Q: The target is a response regulator receiver protein from Nitritalea halalkaliphila, and the starting design is a 65-residue minibinder. How does it sit?

Target: MLIIFKQILMMKLVLAGQNPYLKSIMNQYLAGIGYTVFCLDDASEGKLLVDRGEQIDLTLLLLDKEGFAKNFAQYLKEHYTANFGPIVGLKQESLAKREKEEAANFTDHLIDGFKTLSELSSHLPKALRTA

Starting design: MSRRYRETRREVKRIIRENFPPEDARALERALDAMGGHSEAGPAEFLRQVESFFGYPLRRARRAA

Modelled complex:
């Protein structure tokens, strides 16, 4: 009997940001379309994922004005350089040129100016391919 | 959990369903459900965060209660 075993490689994402509402919304959406999502409140929590041998395909950072995302990304790069995949900054608002240049200092990709969650998610496969 | 909380949550879900594509609305409603049991002000604050995140006011044909 040849049953096609669906070897679904579930993409594993870290989701980080200060806003618990946005994290919950993004978590529910991404999980609902098939991602395995690990929500982190603190970059030091990444140690638990490393210790368990989790291999993260992408890290999503909700960008803010208070520097949380920058500090989170810097901590991960300093402590877990090979474990968290490319870092993608997320901002609903379209960012000005100077803001994009600043984000590029600590992210590998930026997704900004999206109107819907499905629009946002349409960009995620591209970020994975260009990492 | 008070009747007022449940009524507000129901109203917020209605607003969400009226303003978003079905798959977005489902995620928003699930997120509200996951958070709403911890705060009586939660549904109204959740809606405010949704408006802030998407950058526009939502149509509220039935928000006045």
């Amino acid at each position: 009997m040849l049953i096609i075993f669906k070897q679904i490689l579930m993409m594993k994402l870290v989701l980080a940001g200060q806003n618990p509402y946005l994290k919950s919304i993004m978590n529910q959406y991404l999980a609902g379309i098939g991602y395995t999502v690990f929500c982190l409140d603190d970059a030091s929590e990444g140690k638990l994922l490393v210790d368990r041998g989790e291999q993260i395909d992408l890290t999503l950072l909700l960008l803010d004005k208070e520097g949380f995302a920058k500090n989170f990304a810097q901590y991960l790069k300093e402590h877990y350089t090979a474990n968290f995949g490319p870092i993608v900054g997320l901002k609903q608002e379209s960012l000005a040129k100077r803001e994009k240049e600043e984000a590029a200092n600590f992210t590998d990709h930026l997704i900004d100016g999206f109107k819907t969650l499905s629009e946002l998610s349409s960009h995620l496969p591209k970020a994975l391919r260009t990492a | 959990m008070s009747r007022r909380y449940r009524e507000t949550r129901r109203e917020v879900k209605r607003i969400i369903r009226e303003n978003f594509p079905p798959e977005d609305a489902r995620a928003l409603e699930r997120a509200l459900d996951a958070m709403g049991g911890h705060s009586e002000a939660g549904p109204a604050e959740f809606l405010r965060q949704v408006e802030s995140f998407f950058g526009y006011p939502l149509r509220r044909a039935r928000r006045a209660a």

A: Every structure and binding effect here is computed, not measured. The binder's second helix lies along the target's Ser24, Ile25, Gln28 and Tyr29, with binder Glu23 hydrogen-bonding to Tyr29 and binder Asp24 to the backbone of target Leu117. Its third helix covers target Tyr21 and reaches Leu22 and Leu117.

Q: Might a binder with Glu23→Asp and Phe54→Pro be expected to bind more poorly?

A: Yes, far poorer binding is expected. Glu23 bonded to target Tyr29 and Phe54 rested on target Leu117, but now no reliable placement emerges. Aspartate may fall short, or proline may disrupt the third helix.

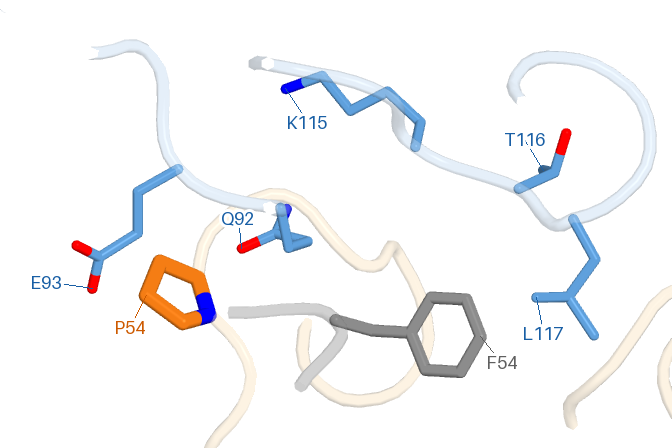
Phe54→Pro, overlaid on the earlier pose near target Lys115 and Leu117, with the old side chain gray, the new one orange and target residues blue. In every panel, a dashed line is a polar contact in that particular model; some don't hold up in repeat predictions, and the text doesn't count them.

Q: True or false: Glu23→Trp alone binds less tightly than the running best.

A: True, it is predicted to bind much less tightly, with no dependable pose. Tryptophan probably cannot replace the carboxylate's hydrogen bond to target Tyr29.

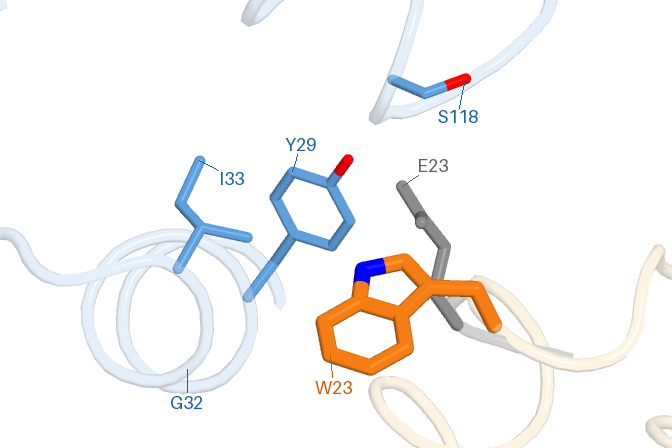
Glu23→Trp beside target Tyr29 and Ile33.

Q: Is Phe54→Tyr likely to make the binder stickier?

A: No, likely less sticky. The ring leaves target Leu117 for Lys115, perhaps because the added hydroxyl suits a nonpolar neighbor poorly.

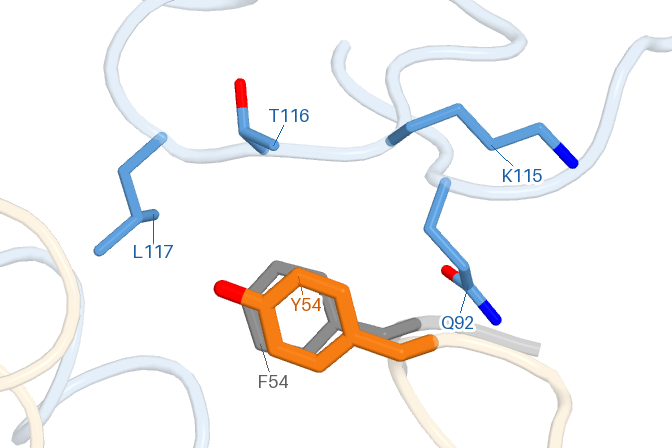
Phe54→Tyr with target Lys115 and Leu117.

Q: Does Tyr56→Arg reduce the binder's hold?

A: No, the modelled hold becomes firmer. This loop tyrosine had no lasting contact, whereas the long arginine donates a hydrogen bond to the backbone of target Lys115, a plausible source of the gain. Binder Arg30 also gains a bond to target Gln28's backbone. This becomes the running best.

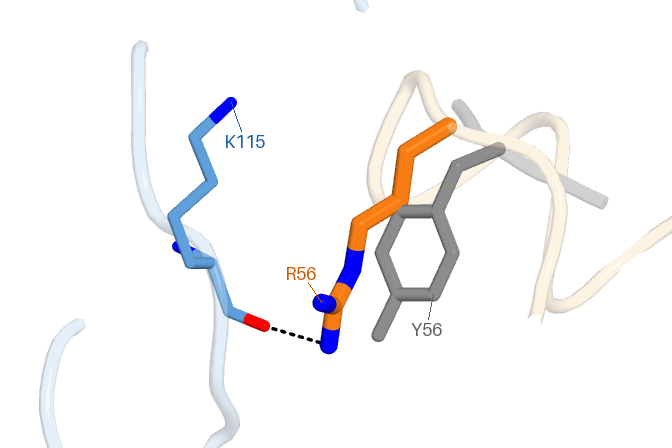
Tyr56→Arg with target Lys115.

Q: Verdict on Asp24→Ser with Ala31→Trp?

A: Strongly detrimental in the predictions, leaving the pose uncertain. Asp24 bonded to target Leu117's backbone, and Ala31 nestled against target Ser24, Ile25 and Gln28. Serine may be too short, tryptophan too large, or both.

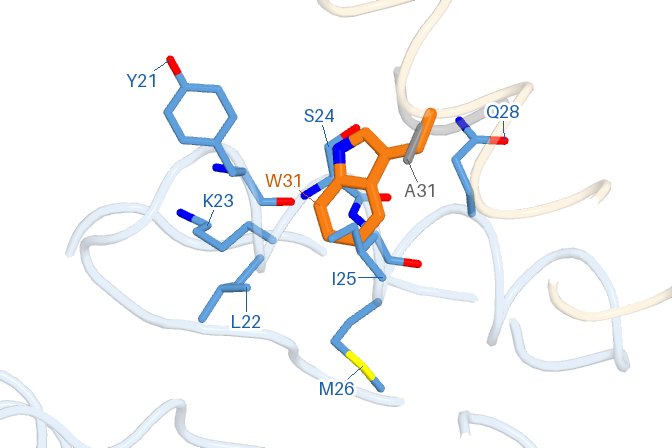
Ala31→Trp, overlaid on the earlier pose by target Ser24, Ile25 and Gln28.

Q: Might Ala44→Arg with Phe53→Ile be expected to bind more poorly?

A: No; it should bind better, and both edits carry forward. Position 44 makes no consistent contact before or after. Phe53 touched target Leu22, Met26 and Phe114, while isoleucine touches Tyr21 and Leu22. The compact, branched side chain may fit better, though neither edit is isolated and some second-helix contacts, including Arg30's new bond, disappear.

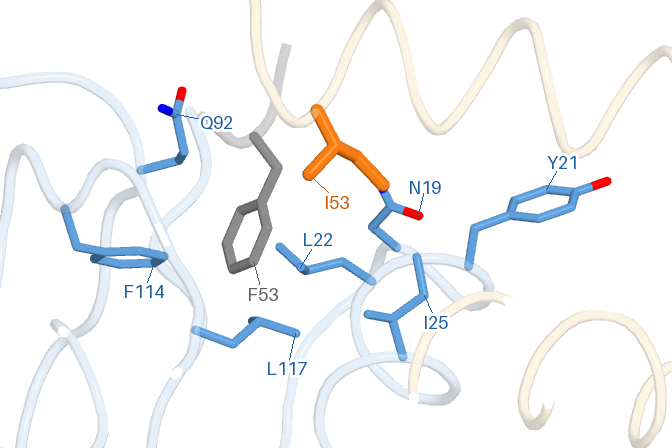
Phe53→Ile with target Tyr21, Leu22 and Phe114.

Q: True or false: Leu28→Met with Ala31→Tyr binds less tightly than the running best.

A: True, far less tightly by prediction, and no convincing complex forms. Both original residues met target Ile25, and Ala31 also met Ser24. A ring in alanine's narrow space could push the helices apart, though the methionine may contribute.

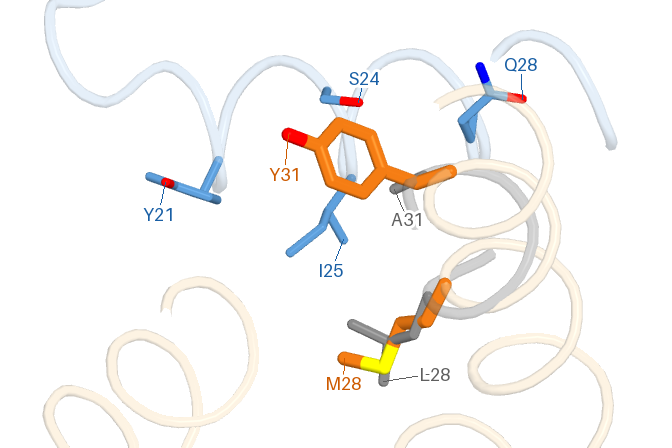
Ala31→Tyr and Leu28→Met, overlaid on the earlier pose by target Ser24 and Ile25.

Q: Is Ala27→Lys likely to make the binder stickier?

A: No, likely much less sticky. Alanine sat against target Tyr29; lysine only grazes Gln28 and Gly32. The binder shifts, its Asp24 losing target Leu117 and its Ile53 losing target Tyr21. A long, charged side chain apparently does not fit here.

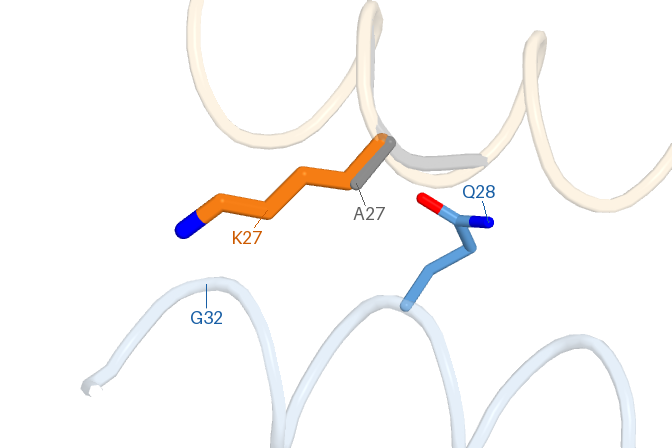
Ala27→Lys near target Gln28 and Gly32, with the old binder overlaid on the new pose.

Q: Does Leu28→Asn with Phe46→Leu reduce the hold?

A: Yes, the predicted hold falls sharply and the placement is unclear. Both original residues covered target Ile25, with Phe46 also against Tyr21. A polar amide and a smaller side chain probably cover this hydrophobic patch poorly.

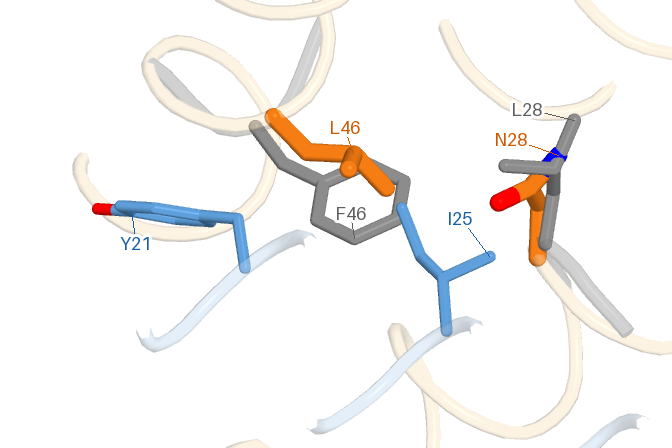
Phe46→Leu and Leu28→Asn, overlaid on the earlier pose by target Tyr21 and Ile25.

Q: Verdict on Asp24→Ser with Arg30→His?

A: Predicted to be very detrimental, with no trustworthy pose. Asp24 touched target Thr116 and bonded to Leu117's backbone, while Arg30 lay against target Gln28. Both designs with serine at 24 fare badly, suggesting that aspartate matters, though each has another edit.

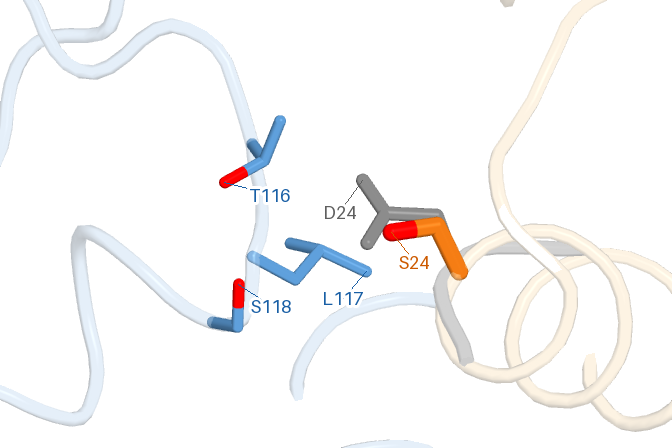
Asp24→Ser, overlaid on the earlier pose by target Thr116 and Leu117.

Q: Might Leu28→Met with Arg30→Ala be expected to bind more poorly?

A: No; it should bind better, and it becomes the running best. Position 28 still meets target Ile25 and position 30 still meets target Gln28, so the contacts do not explain the gain. Flexible methionine may settle more snugly, or alanine may steady the helix. Methionine is evidently tolerated, which points to Ala31→Tyr in the earlier pairing.

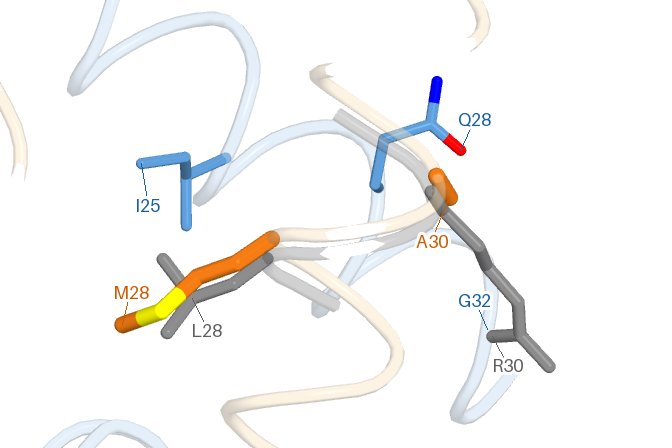
Arg30→Ala and Leu28→Met with target Ile25 and Gln28.

Q: True or false: Glu45→Ser with Gln49→Val binds less tightly than the running best.

A: True, with a large predicted loss. Glu45 only brushed target Tyr21, and Gln49 lay against it. Both replacements touch that ring, but binder Ile53 loses it. Serine and valine favor helices less, which might unsettle the third helix.

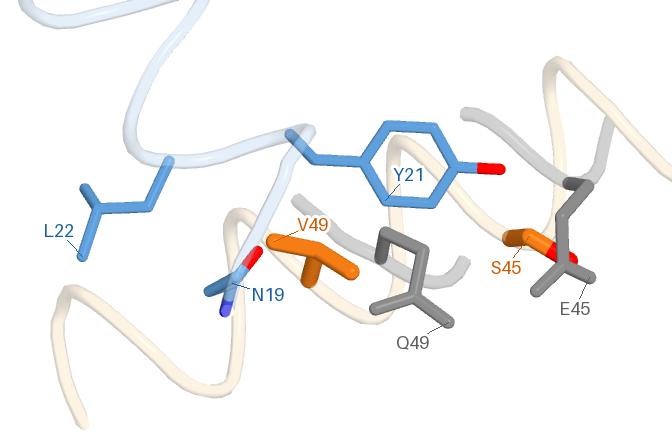
Gln49→Val and Glu45→Ser with target Asn19 and Tyr21.

Q: Is Ala27→Thr with Met28→Tyr likely to make the binder stickier?

A: No, likely far less sticky. Position 27 keeps target Gln28 and Tyr29, position 28 keeps Ile25, and both now reach Leu117. However, binder Asp24 loses its backbone bond there, and Ile53 leaves target Tyr21. The added bulk seems to displace more useful contacts.

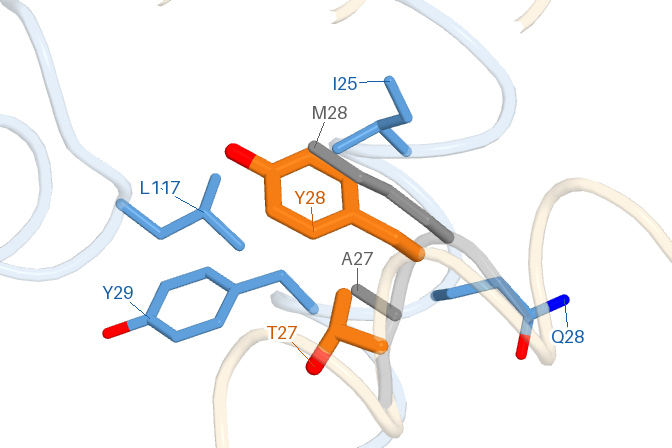
Ala27→Thr and Met28→Tyr with target Ile25, Tyr29 and Leu117.

Q: Does Ala31→Asp with Gln49→Ser reduce the hold?

A: Yes, the computed hold drops greatly, without a settled pose. Aspartate would put a charge where alanine met target Ser24 and Ile25, and serine may offer target Tyr21 less cover than glutamine did. Either could be responsible.

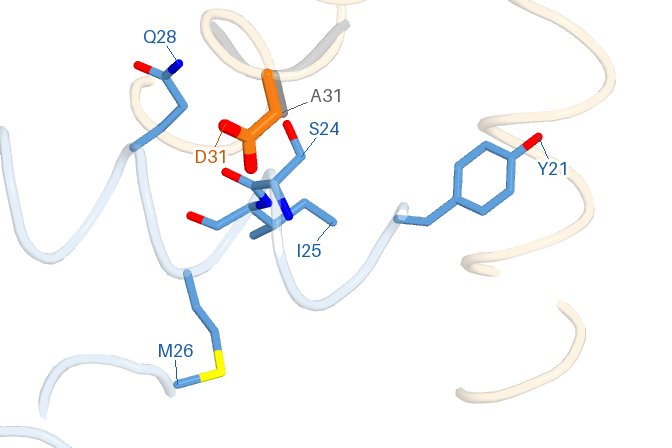
Ala31→Asp, overlaid on the earlier pose by target Ser24 and Ile25.

Q: Verdict on Ala27→Leu with Ala31→Tyr?

A: Highly detrimental by prediction, with no credible placement. These alanines faced the target's helix, one at Gln28 and Tyr29, the other at Ser24 and Ile25. Enlarging them probably prevents a close approach.

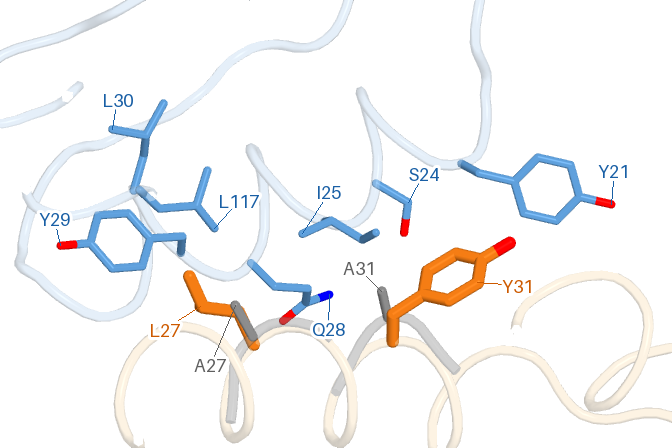
Ala27→Leu and Ala31→Tyr, overlaid on the earlier pose by target Ile25, Gln28 and Tyr29.

Q: Might Ala30→Leu with Glu45→Phe be expected to bind more poorly?

A: No; binding should be similar, and the running best stands. Leucine touches target Gln28 as alanine did, and phenylalanine meets target Tyr21 more fully than glutamate did. These positions seem to have room for bulk without rewarding it.

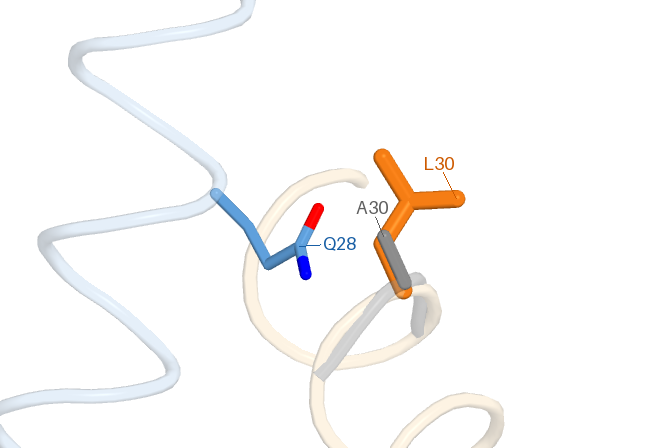
Ala30→Leu with target Gln28.

Q: True or false: Ala27→Arg binds less tightly than the running best.

A: True, predicted binding is far weaker and the pose is unresolved. Like lysine, arginine appears ill-suited to alanine's small space against target Gln28 and Tyr29.

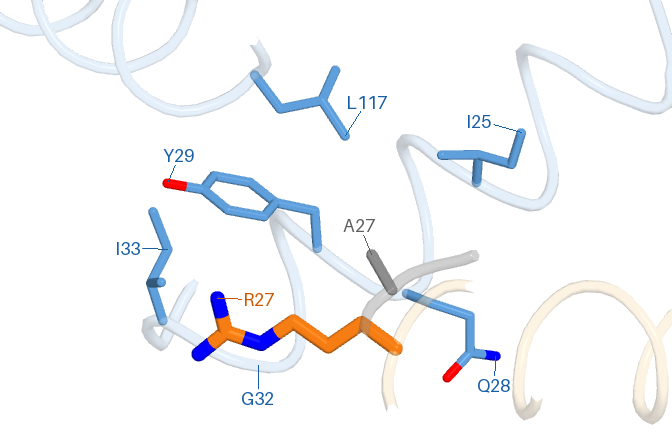
Ala27→Arg with target Gln28 and Tyr29.

Q: Is Ala27→Val with Phe46→Met likely to make the binder stickier?

A: No, likely less sticky. Valine keeps target Gln28 and Tyr29 and adds Leu117, while methionine retains phenylalanine's partners, target Tyr21 and Ile25. Yet binder Met28 loses Ile25 and Ile53 loses Tyr21. Even modest growth at 27 may disturb the fit, though losing the ring could also matter.

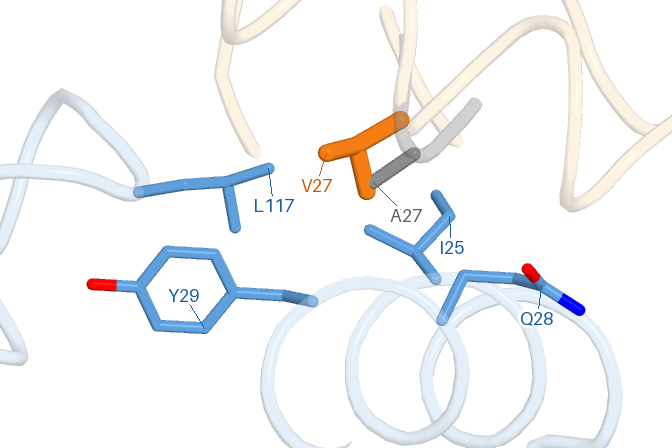
Ala27→Val with target Gln28, Tyr29 and Leu117.

Q: Which design is best overall?

A: The one carrying Leu28→Met, Arg30→Ala, Ala44→Arg, Phe53→Ile and Tyr56→Arg. It has a confidently modelled interface and is predicted to bind far better than the start.

Final design: MSRRYRETRREVKRIIRENFPPEDARAMEAALDAMGGHSEAGPREFLRQVESIFGRPLRRARRAA

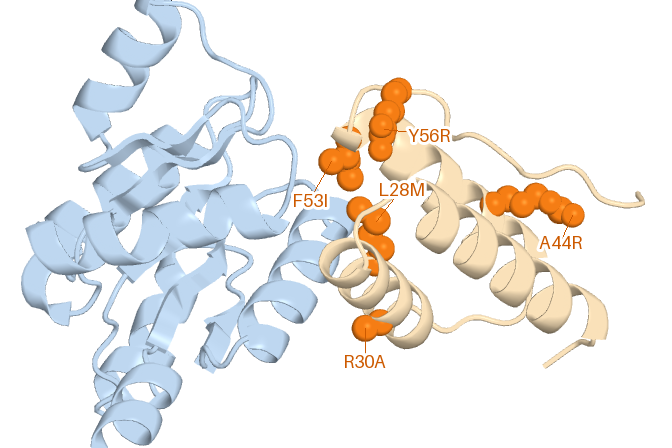
The final complex, with the target pale blue, the binder pale orange and side chains that differ from the start as orange spheres.

Q: What does this target want from a binder?

A: The predictions favor hydrophobic cover for target Tyr21, Leu22 and Ile25 from binder Met28, Phe46 and Ile53, with Gln49 alongside Tyr21. They favor Asp24 bonding to target Leu117's backbone, and alanines at 27 and 31, where the helices approach closely. Arginine is favored at 56, although its backbone bond is not among the final contacts, and binder positions 30 and 45 look more permissive.

The predictions argue against bulk or charge at binder positions 27 and 31, tryptophan at 23 and tyrosine at 54. From paired edits only, they also discourage serine at 24, asparagine or tyrosine at 28, and smaller side chains at 46 and 49.